Biochemist: The target is a tetracyclin repressor-like C-terminal domain-containing protein from Kribbella.

Target sequence: MTPDHPTDQNAVRNLDSPRQLADWAQTLVAHHKRQLASPAPSPRPAGIDDSSSASLHRTWDDLSAGFVSLQHKNLLVDGADPAVLATAFMAALQGGYLLSAIARHTGPLEIAVEMALRQVARSLTDEPPRPHDRSHR

Starting minibinder sequence: SIEEILEIARDAMRSGDPDSLKIASLRFVILAAPDDDDDNEELLDAVRRVIQTGNFDASSRRDLRDLLARAR

This is the structural model for those sequences.
Amino acid sequence: MTPDHPTDQNAVRNLDSPRQLADWAQTLVAHHKRQLASPAPSPRPAGIDDSSSASLHRTWDDLSAGFVSLQHKNLLVDGADPAVLATAFMAALQGGYLLSAIARHTGPLEIAVEMALRQVARSLTDEPPRPHDRSHR
Amino acid sequence: SIEEILEIARDAMRSGDPDSLKIASLRFVILAAPDDDDDNEELLDAVRRVIQTGNFDASSRRDLRDLLARAR
């Protein structure tokens, strides 16, 4: 039960913007880079890398909630499905972790994250981000 | 199609079957990766290595190889 993970997984449930999703994904890359650079035997992997079924389901649920949050803010196009987006994002992350483990560096994970964010961007509205303290129009 | 692969990935996530998720995740990466950039070639090289050296049965390995060849 001792968390090896920072608070970054919890931050994705209540997304205000697609930038927060990108920031969250970069914390996963940074954490994995530290794991690969460690000279000591690595502790268990980050919670999204299939080390346990419960961690996988939690991350998947958190991402789904984050995309629902974006949808409620009218940042997703009509017809976008938060569960489908979360599934695609999880698939990219899992593939990236697998490839990075074989390559023994984070390059493949970094590319997979960039690809996943590009796929999400296809479901974002063209409307520019609203100013922080209020919307006008 | 990507939609079919995402349905398989969803089912794998729901069941908690890590081998099915790994295969669906690789299929997704193969189909979704752009193939017009040197950085994507590094990703695809890593995919080729995983298909060659990974712990897959012969039919899954063949299916992944065929998908990679068609996607290029």

Structural biologist: Every structure and every effect on binding here is a computer prediction, not a measurement.

Biochemist: With the starting binder as the reference, what does Leu6Ser + Val47Leu do?

Structural biologist: The modelled interface deteriorates. In the binder's first helix, Leu6 rests against target Thr87 and Ala88, which the small, polar serine hardly reaches. Position 47, in the third helix, meets target Leu99 either way, so lost hydrophobic packing at 6 is the likelier cause.

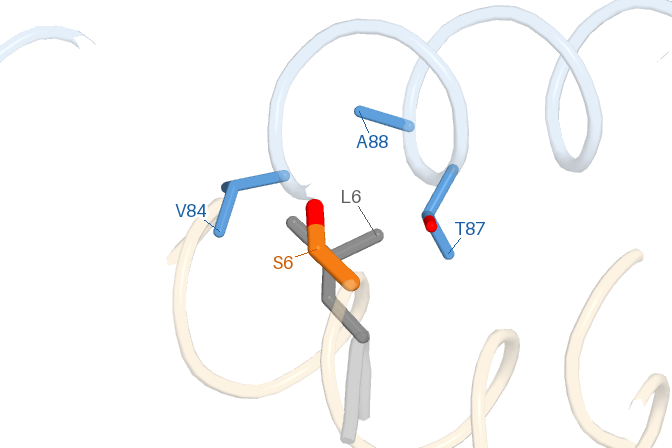
Leu6Ser near target Val84, Thr87 and Ala88, with the old side chain gray, the new one orange and target residues blue. The close-ups each come from a single predicted structure, whose polar contacts are dashed; the text follows the consensus of the predictions, so the two can differ.

Biochemist: What about Pro18Gln + Ala46Tyr?

Structural biologist: A large predicted gain, and this mutant becomes the reference. Binder Ala46 touches only target Leu99, whereas tyrosine also reaches Ala103 and Pro108 and hydrogen-bonds to His105. In the second helix, Gln18 meets target Ser51, where proline had no lasting contact. Both may contribute, apparently outweighing the loss of binder Ser25's hydrogen bond to the backbone of target Ala91.

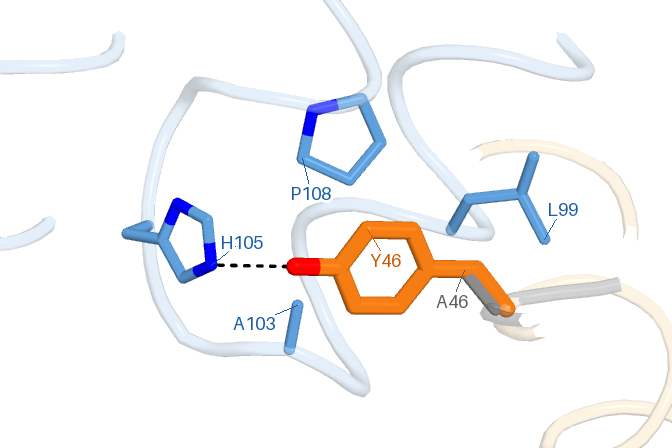
Ala46Tyr with target Leu99, Ala103, His105 and Pro108.

Biochemist: How does Arg10Phe + Lys22Ile compare?

Structural biologist: It ranks far lower. Binder Phe10 settles against target Trp60, which arginine only brushed, and position 22 keeps its contact with target Leu98. These contacts don't explain the drop, though trading charged residues for hydrophobic ones may be costly if the sites are partly exposed.

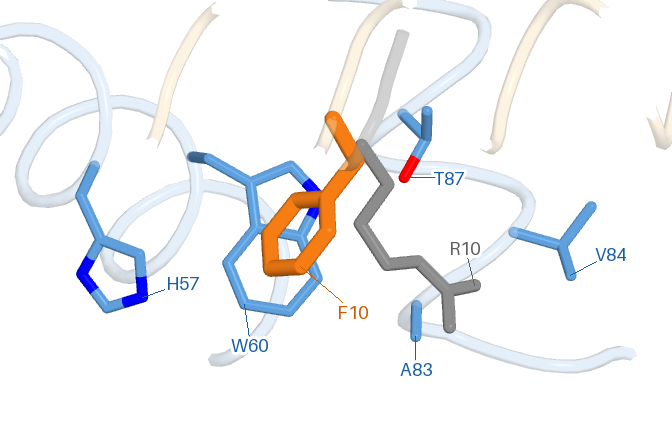
Arg10Phe with target His57, Trp60, Ala83, Val84 and Thr87.

Biochemist: And Leu21Ile + Val29Phe + Tyr46His?

Structural biologist: Predicted affinity falls sharply. Binder Phe29 gains broad contact around target Ala92, Gly95 and Met115, but Ile21 loses target Leu56, and His46 loses Ala103 and the His105 hydrogen bond. Binder Ala32, Asp39 and Leu43 also shed contacts, so the new ring may be wedging its neighbours away.

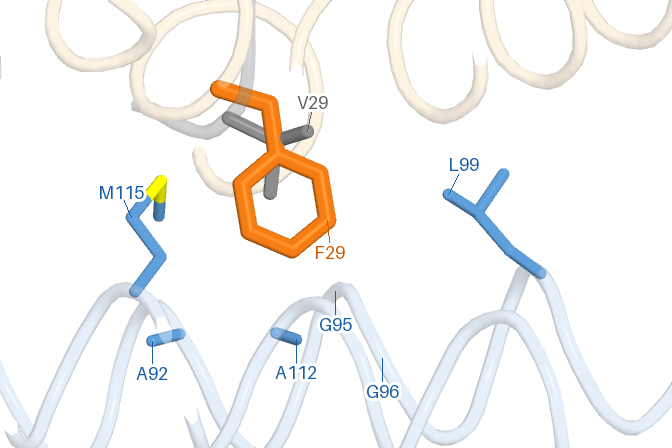
Val29Phe with target Ala92, Gly95, Gly96, Leu99, Ala112 and Met115.

Biochemist: What happens with Phe28Val + Asp37Gly + Ala58Pro?

Structural biologist: A large predicted loss, although binder Ser25 regains its hydrogen bond. In the second helix, Phe28 covers target Ala88, Ala91, Ala92 and Met115; valine reaches only Ala91. Alanines leave room for a broad ring, which valine probably cannot replace. The other sites have no lasting target contact, but proline could disturb the binder's fourth helix.

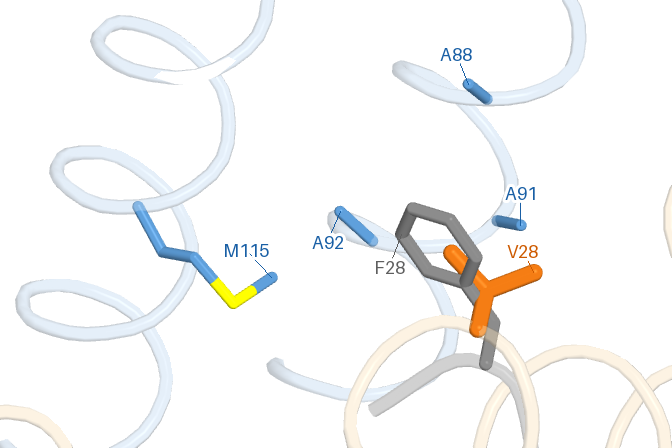
Phe28Val with target Ala88, Ala91, Ala92 and Met115.

Biochemist: Where does Ala9Val + Asp39Gln + Glu42Arg land?

Structural biologist: It ranks higher and takes over as the reference. Binder Ala9 only grazed target Thr87, while valine fits against both Thr87 and Ala91. In the third helix, Arg42 keeps the contact with target Ile111, and Gln39 loosens it. Removing negative charge near target Glu114 might help too, but the contributions can't be separated.

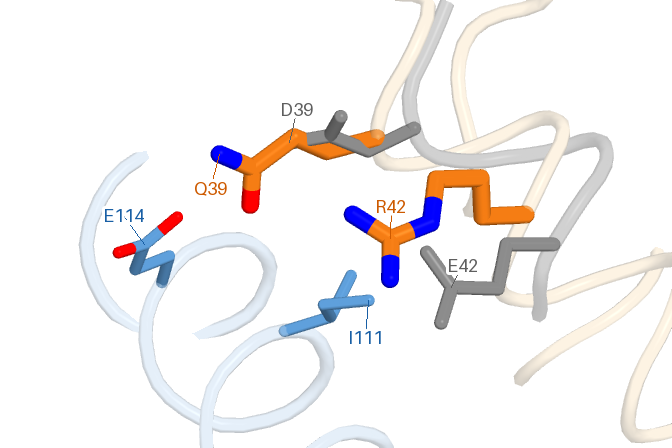
Asp39Gln and Glu42Arg with target Ile111 and Glu114.

Biochemist: What is the effect of Gln18His + Ser25Ile?

Structural biologist: Predicted affinity is essentially unchanged, so the reference stays. Binder His18, like glutamine, only skims target Ser51 and Leu56, and Ile25 lies against target Gln94 as serine did. Contacts gained and lost elsewhere may cancel out.

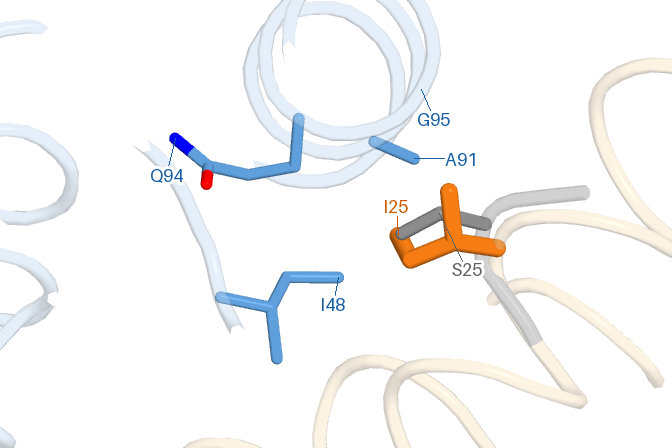
Ser25Ile with target Ile48, Ala91, Gln94 and Gly95.

Biochemist: And Leu43Tyr + Tyr46Met?

Structural biologist: The modelled interface deteriorates badly. Binder Leu43 sits among target Leu99, Pro108 and Ile111, but tyrosine there keeps only Ile111. Met46 touches target Pro108 and Ile111, giving up Leu99, Ala103 and His105, hydrogen bond included. This largely hydrophobic patch seems to need the right shapes as well as nonpolar surface.

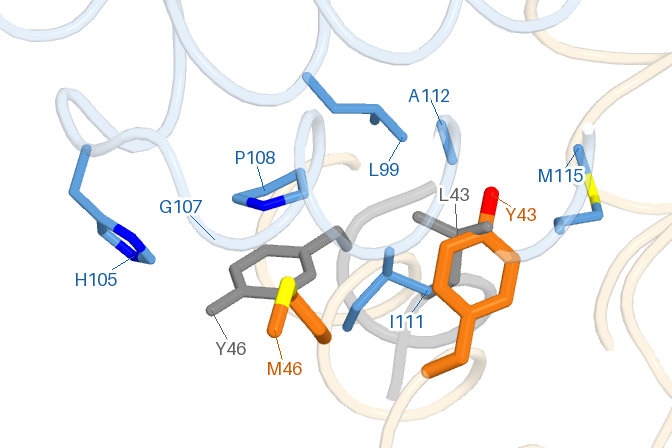
Tyr46Met and Leu43Tyr with target Leu99, His105, Pro108 and Ile111.

Biochemist: How does Met13Leu + Ser25Tyr fare?

Structural biologist: Far lower in the ranking. In the binder's first helix, Leu13 retains target Trp60 and Met90 and adds Leu56, while its backbone hydrogen bond shifts from target Ser53 to His57. Tyr25 adds target Ala91, but binder Leu21 loses target Gln94. Crowding by the tyrosine is possible, though the contacts don't account for so large a loss.

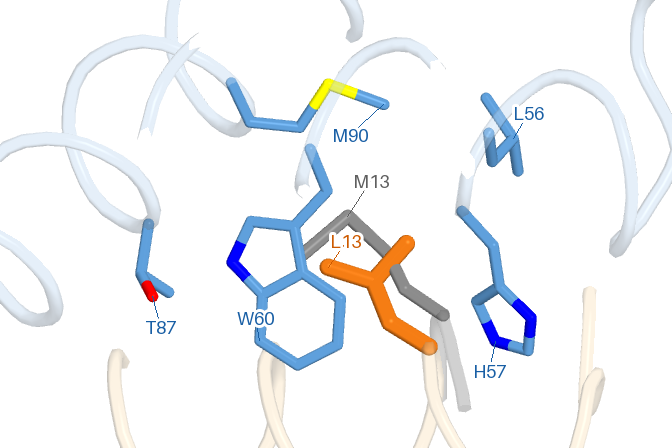
Met13Leu with target Leu56, His57, Trp60, Thr87 and Met90.

Biochemist: What comes of Gln39Val + Val47Trp + Val50Leu?

Structural biologist: Predicted affinity drops steeply. Binder Val39 sits closer against target Ile111, while Trp47 still meets only target Leu99, and Leu50 still meets Leu99 and Ile102. The larger side chains find no new partners, so I suspect they overfill this part of the third helix's face.

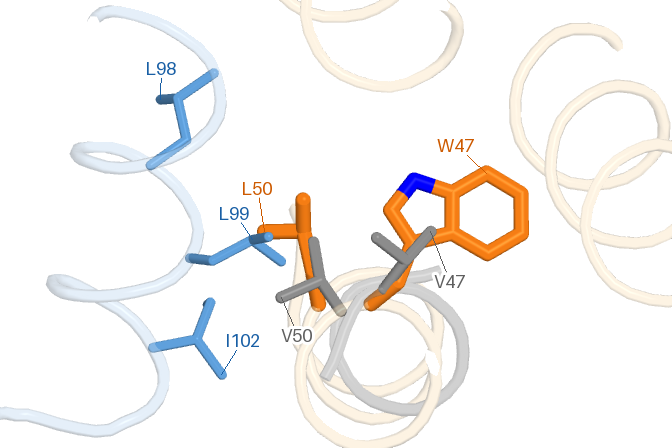
Val50Leu and Val47Trp with target Leu98, Leu99 and Ile102.

Biochemist: What about Leu21Phe + Asp37Arg + Tyr46Gln?

Structural biologist: That is a predicted loss. Binder Phe21 adds target Leu56, but reversing the charge at loop position 37 removes a salt bridge to target Arg118. Gln46 keeps target Leu99 and Pro108 while losing Ala103 and His105, so a polar tip alone doesn't appear to replace tyrosine.

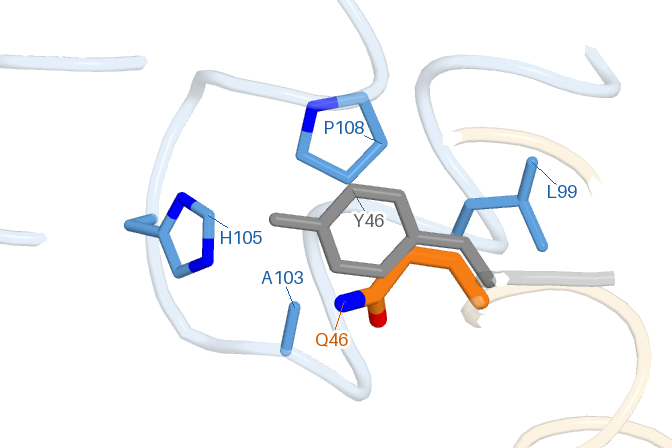
Tyr46Gln with target Leu99, Ala103, His105 and Pro108.

Biochemist: And Phe28Val + Gln39Asn + Glu41Asp?

Structural biologist: The mutant ranks lower. Binder Val28 again holds only target Ala91, letting go of Ala88 and Ala92. Asn39 lies against target Ile111, and position 41 stays off the interface. With no proline introduced this time, the missing ring becomes a stronger suspect.

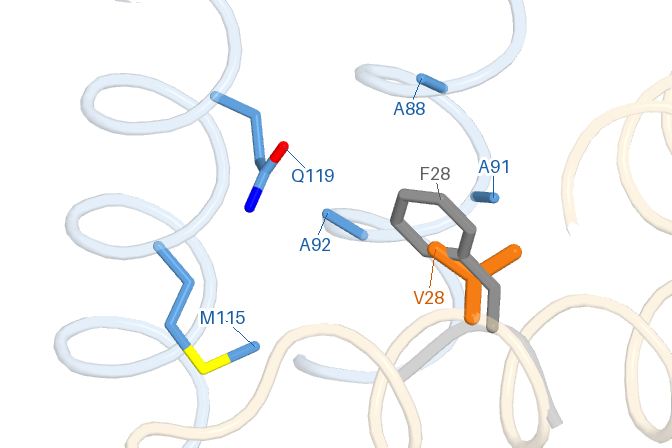
Phe28Val with target Ala88, Ala91, Ala92, Met115 and Gln119.

Biochemist: What does Arg10Gln + Lys22His do?

Structural biologist: The ranking holds about level, and the reference is kept. Binder Gln10 only brushes target Trp60, where arginine lay against it, and His22 maintains the contact with target Leu98. Neither site seems to need a full positive charge when the replacement is polar.

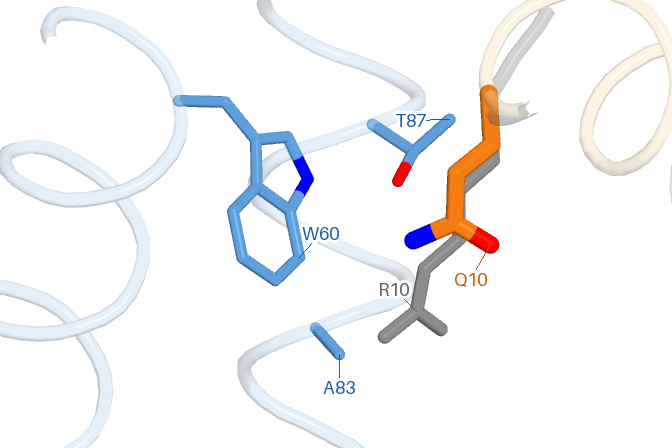
Arg10Gln with target Trp60, Ala83 and Thr87.

Biochemist: How about Lys22Gln + Asp35Thr + Val50Ala?

Structural biologist: The modelled interface improves, making this the reference. Binder Gln22 still touches target Leu98, and loop position 35 has no lasting contact before or after. Ala50 keeps target Ile102 but loses Leu99, and binder Tyr46 loses its hydrogen bond to target His105. The contacts offer no clear reason for the gain, though relief of crowding at 50 would fit the earlier leucine result.

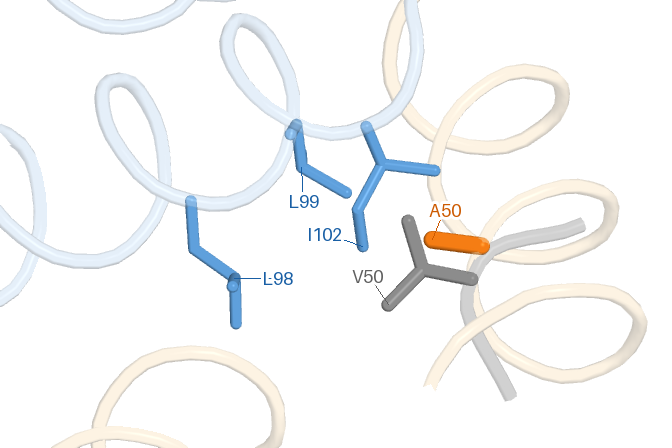
Val50Ala with target Leu98, Leu99 and Ile102.

Biochemist: What happens with Phe28Leu + Arg42Ala?

Structural biologist: Predicted affinity falls. Binder Leu28 reaches target Ala88 and Ala91 but misses Ala92, and Ala42 largely withdraws from target Ile111. Binder Gln18 loses a hydrogen bond to the backbone of target Ser51, while Tyr46 recovers its own. Thinner packing at either mutated site could be responsible.

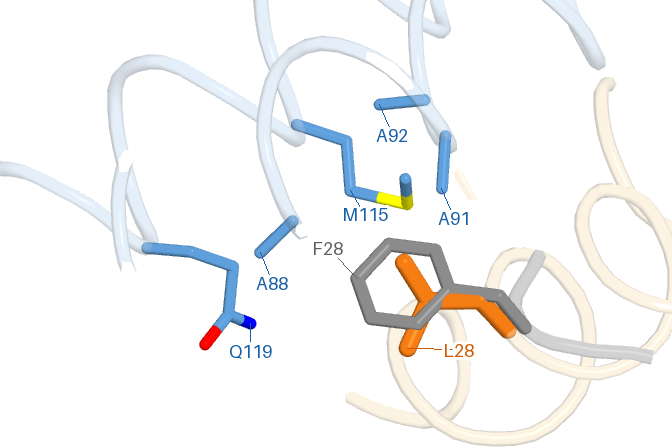
Phe28Leu with target Ala88, Ala91, Ala92, Met115 and Gln119.

Biochemist: And Leu26Trp + Phe28Val + Ala32His?

Structural biologist: It ranks much lower. Binder Trp26 keeps target Leu98 and Leu99, adds Ile102 and hydrogen-bonds to the backbone of Gly95. However, Val28 again loses target Ala88 and Ala92, His32 touches target Gln119 without alanine's backbone hydrogen bond, and binder Ala50 leaves target Ile102. Extra bulk elsewhere apparently doesn't compensate.

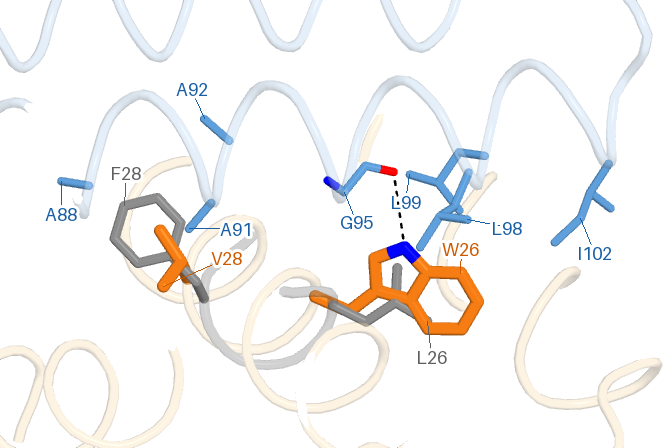
Leu26Trp and Phe28Val with target Ala88, Ala91, Ala92, Gly95, Leu98, Leu99 and Ile102.

Biochemist: Where does Arg10Gln + Gln39Phe + Tyr46Ile fall?

Structural biologist: The modelled interface deteriorates. Binder Gln10 again loosens from target Trp60. Phe39 extends from target Ile111 to Glu114, Met115 and Arg118, whose salt bridge passes from binder Asp37 to Asp36. Ile46 gains target Leu99 but loses Ala103 and His105. Since Arg10Gln was tolerated earlier, I suspect the lost tyrosine, without ruling out Phe39.

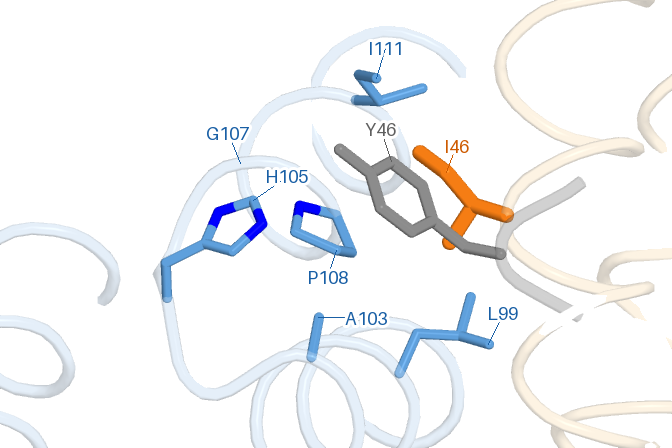
Tyr46Ile with target Leu99, Ala103, His105 and Pro108.

Biochemist: What is the result of Val9Met + Met13Ile + Gln22Ile?

Structural biologist: A predicted loss. Binder Ile13 adds target Leu56 and His57 to Trp60 and Met90, but Met9 loses target Thr87, Ile22 scarcely reaches target Leu98, and binder Ser25 leaves target Ala91. Compact valine may suit position 9 better, though isoleucine at 22 also appeared in an earlier losing mutant.

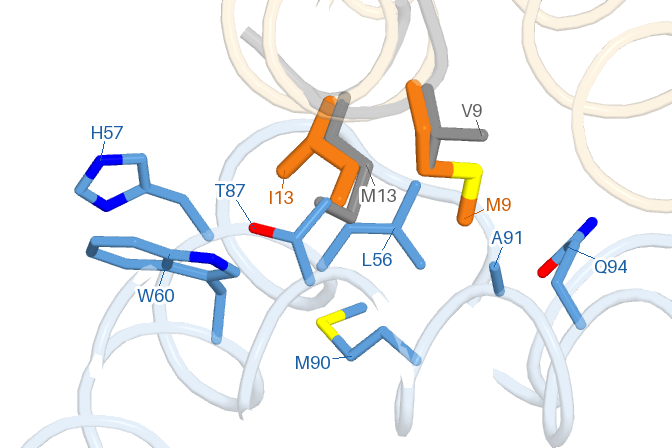
Met13Ile and Val9Met with target Leu56, His57, Trp60, Thr87, Met90 and Ala91.

Biochemist: And Asp37Pro + Gln39Gly?

Structural biologist: There is no appreciable change in predicted affinity, so the reference stands. Binder Pro37 gives up the salt bridge to target Arg118, but neighbouring Asp36 takes it over, which may cushion the change. Gly39 hardly touches target Ile111, suggesting that glutamine's contact there matters little.

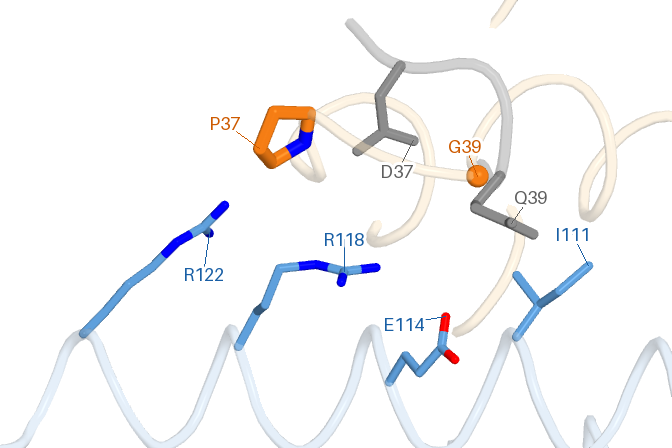
Gln39Gly and Asp37Pro with target Ile111, Glu114, Arg118 and Arg122.

Biochemist: Which design is best overall?

Structural biologist: The one carrying Ala9Val + Pro18Gln + Lys22Gln + Asp35Thr + Asp39Gln + Glu42Arg + Ala46Tyr + Val50Ala. It ranks far above the start, and its interface is predicted with confidence.

Final sequence: SIEEILEIVRDAMRSGDQDSLQIASLRFVILAAPTDDDQNERLLDYVRRAIQTGNFDASSRRDLRDLLARAR

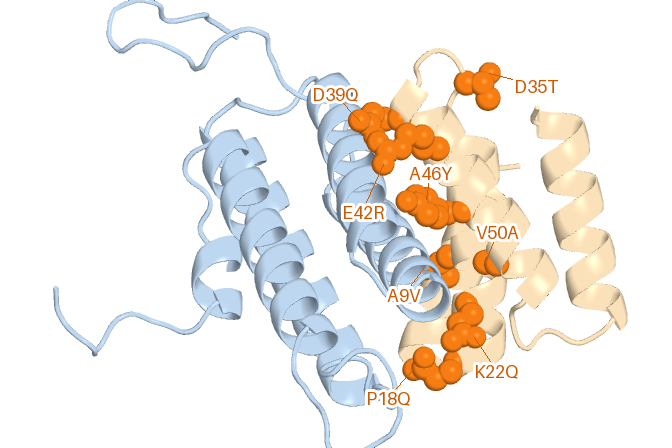
The final complex, with the target pale blue, the binder pale orange and side chains that differ from the start as orange spheres.

Biochemist: So what does this target want from a binder?

Structural biologist: The predictions favor a closely fitted, mostly hydrophobic face with aromatic rings at two binder positions: Phe28 over target Ala88, Ala91 and Ala92, and Tyr46 against target Ala103, His105 and Pro108. Every mutant replacing either ranks lower, though always with other mutations present. Tyrosine's reach seems to matter more than its hydrogen bond, which the best design lacks.

Around those rings, they favor moderate nonpolar side chains: binder Leu6 and Val9 by target Thr87, Met13 by target Trp60 and Met90, Leu21 by target Gln94, Leu26 and Val47 by target Leu99, and Leu43 by target Pro108 and Ile111. A small residue suits binder position 50. Polar residues are favored at 10, 18 and 22, along with a long side chain at 42 and probably a loop aspartate near target Arg118, while 39 appears tolerant.

The predictions argue against shrinking the two rings, placing isoleucine at 22 or adding large aromatics at 25, 26, 29, 43 or 47, though none of these was tested alone. Several such mutants gain contacts and still rank lower, so fit appears to count for more than bulk.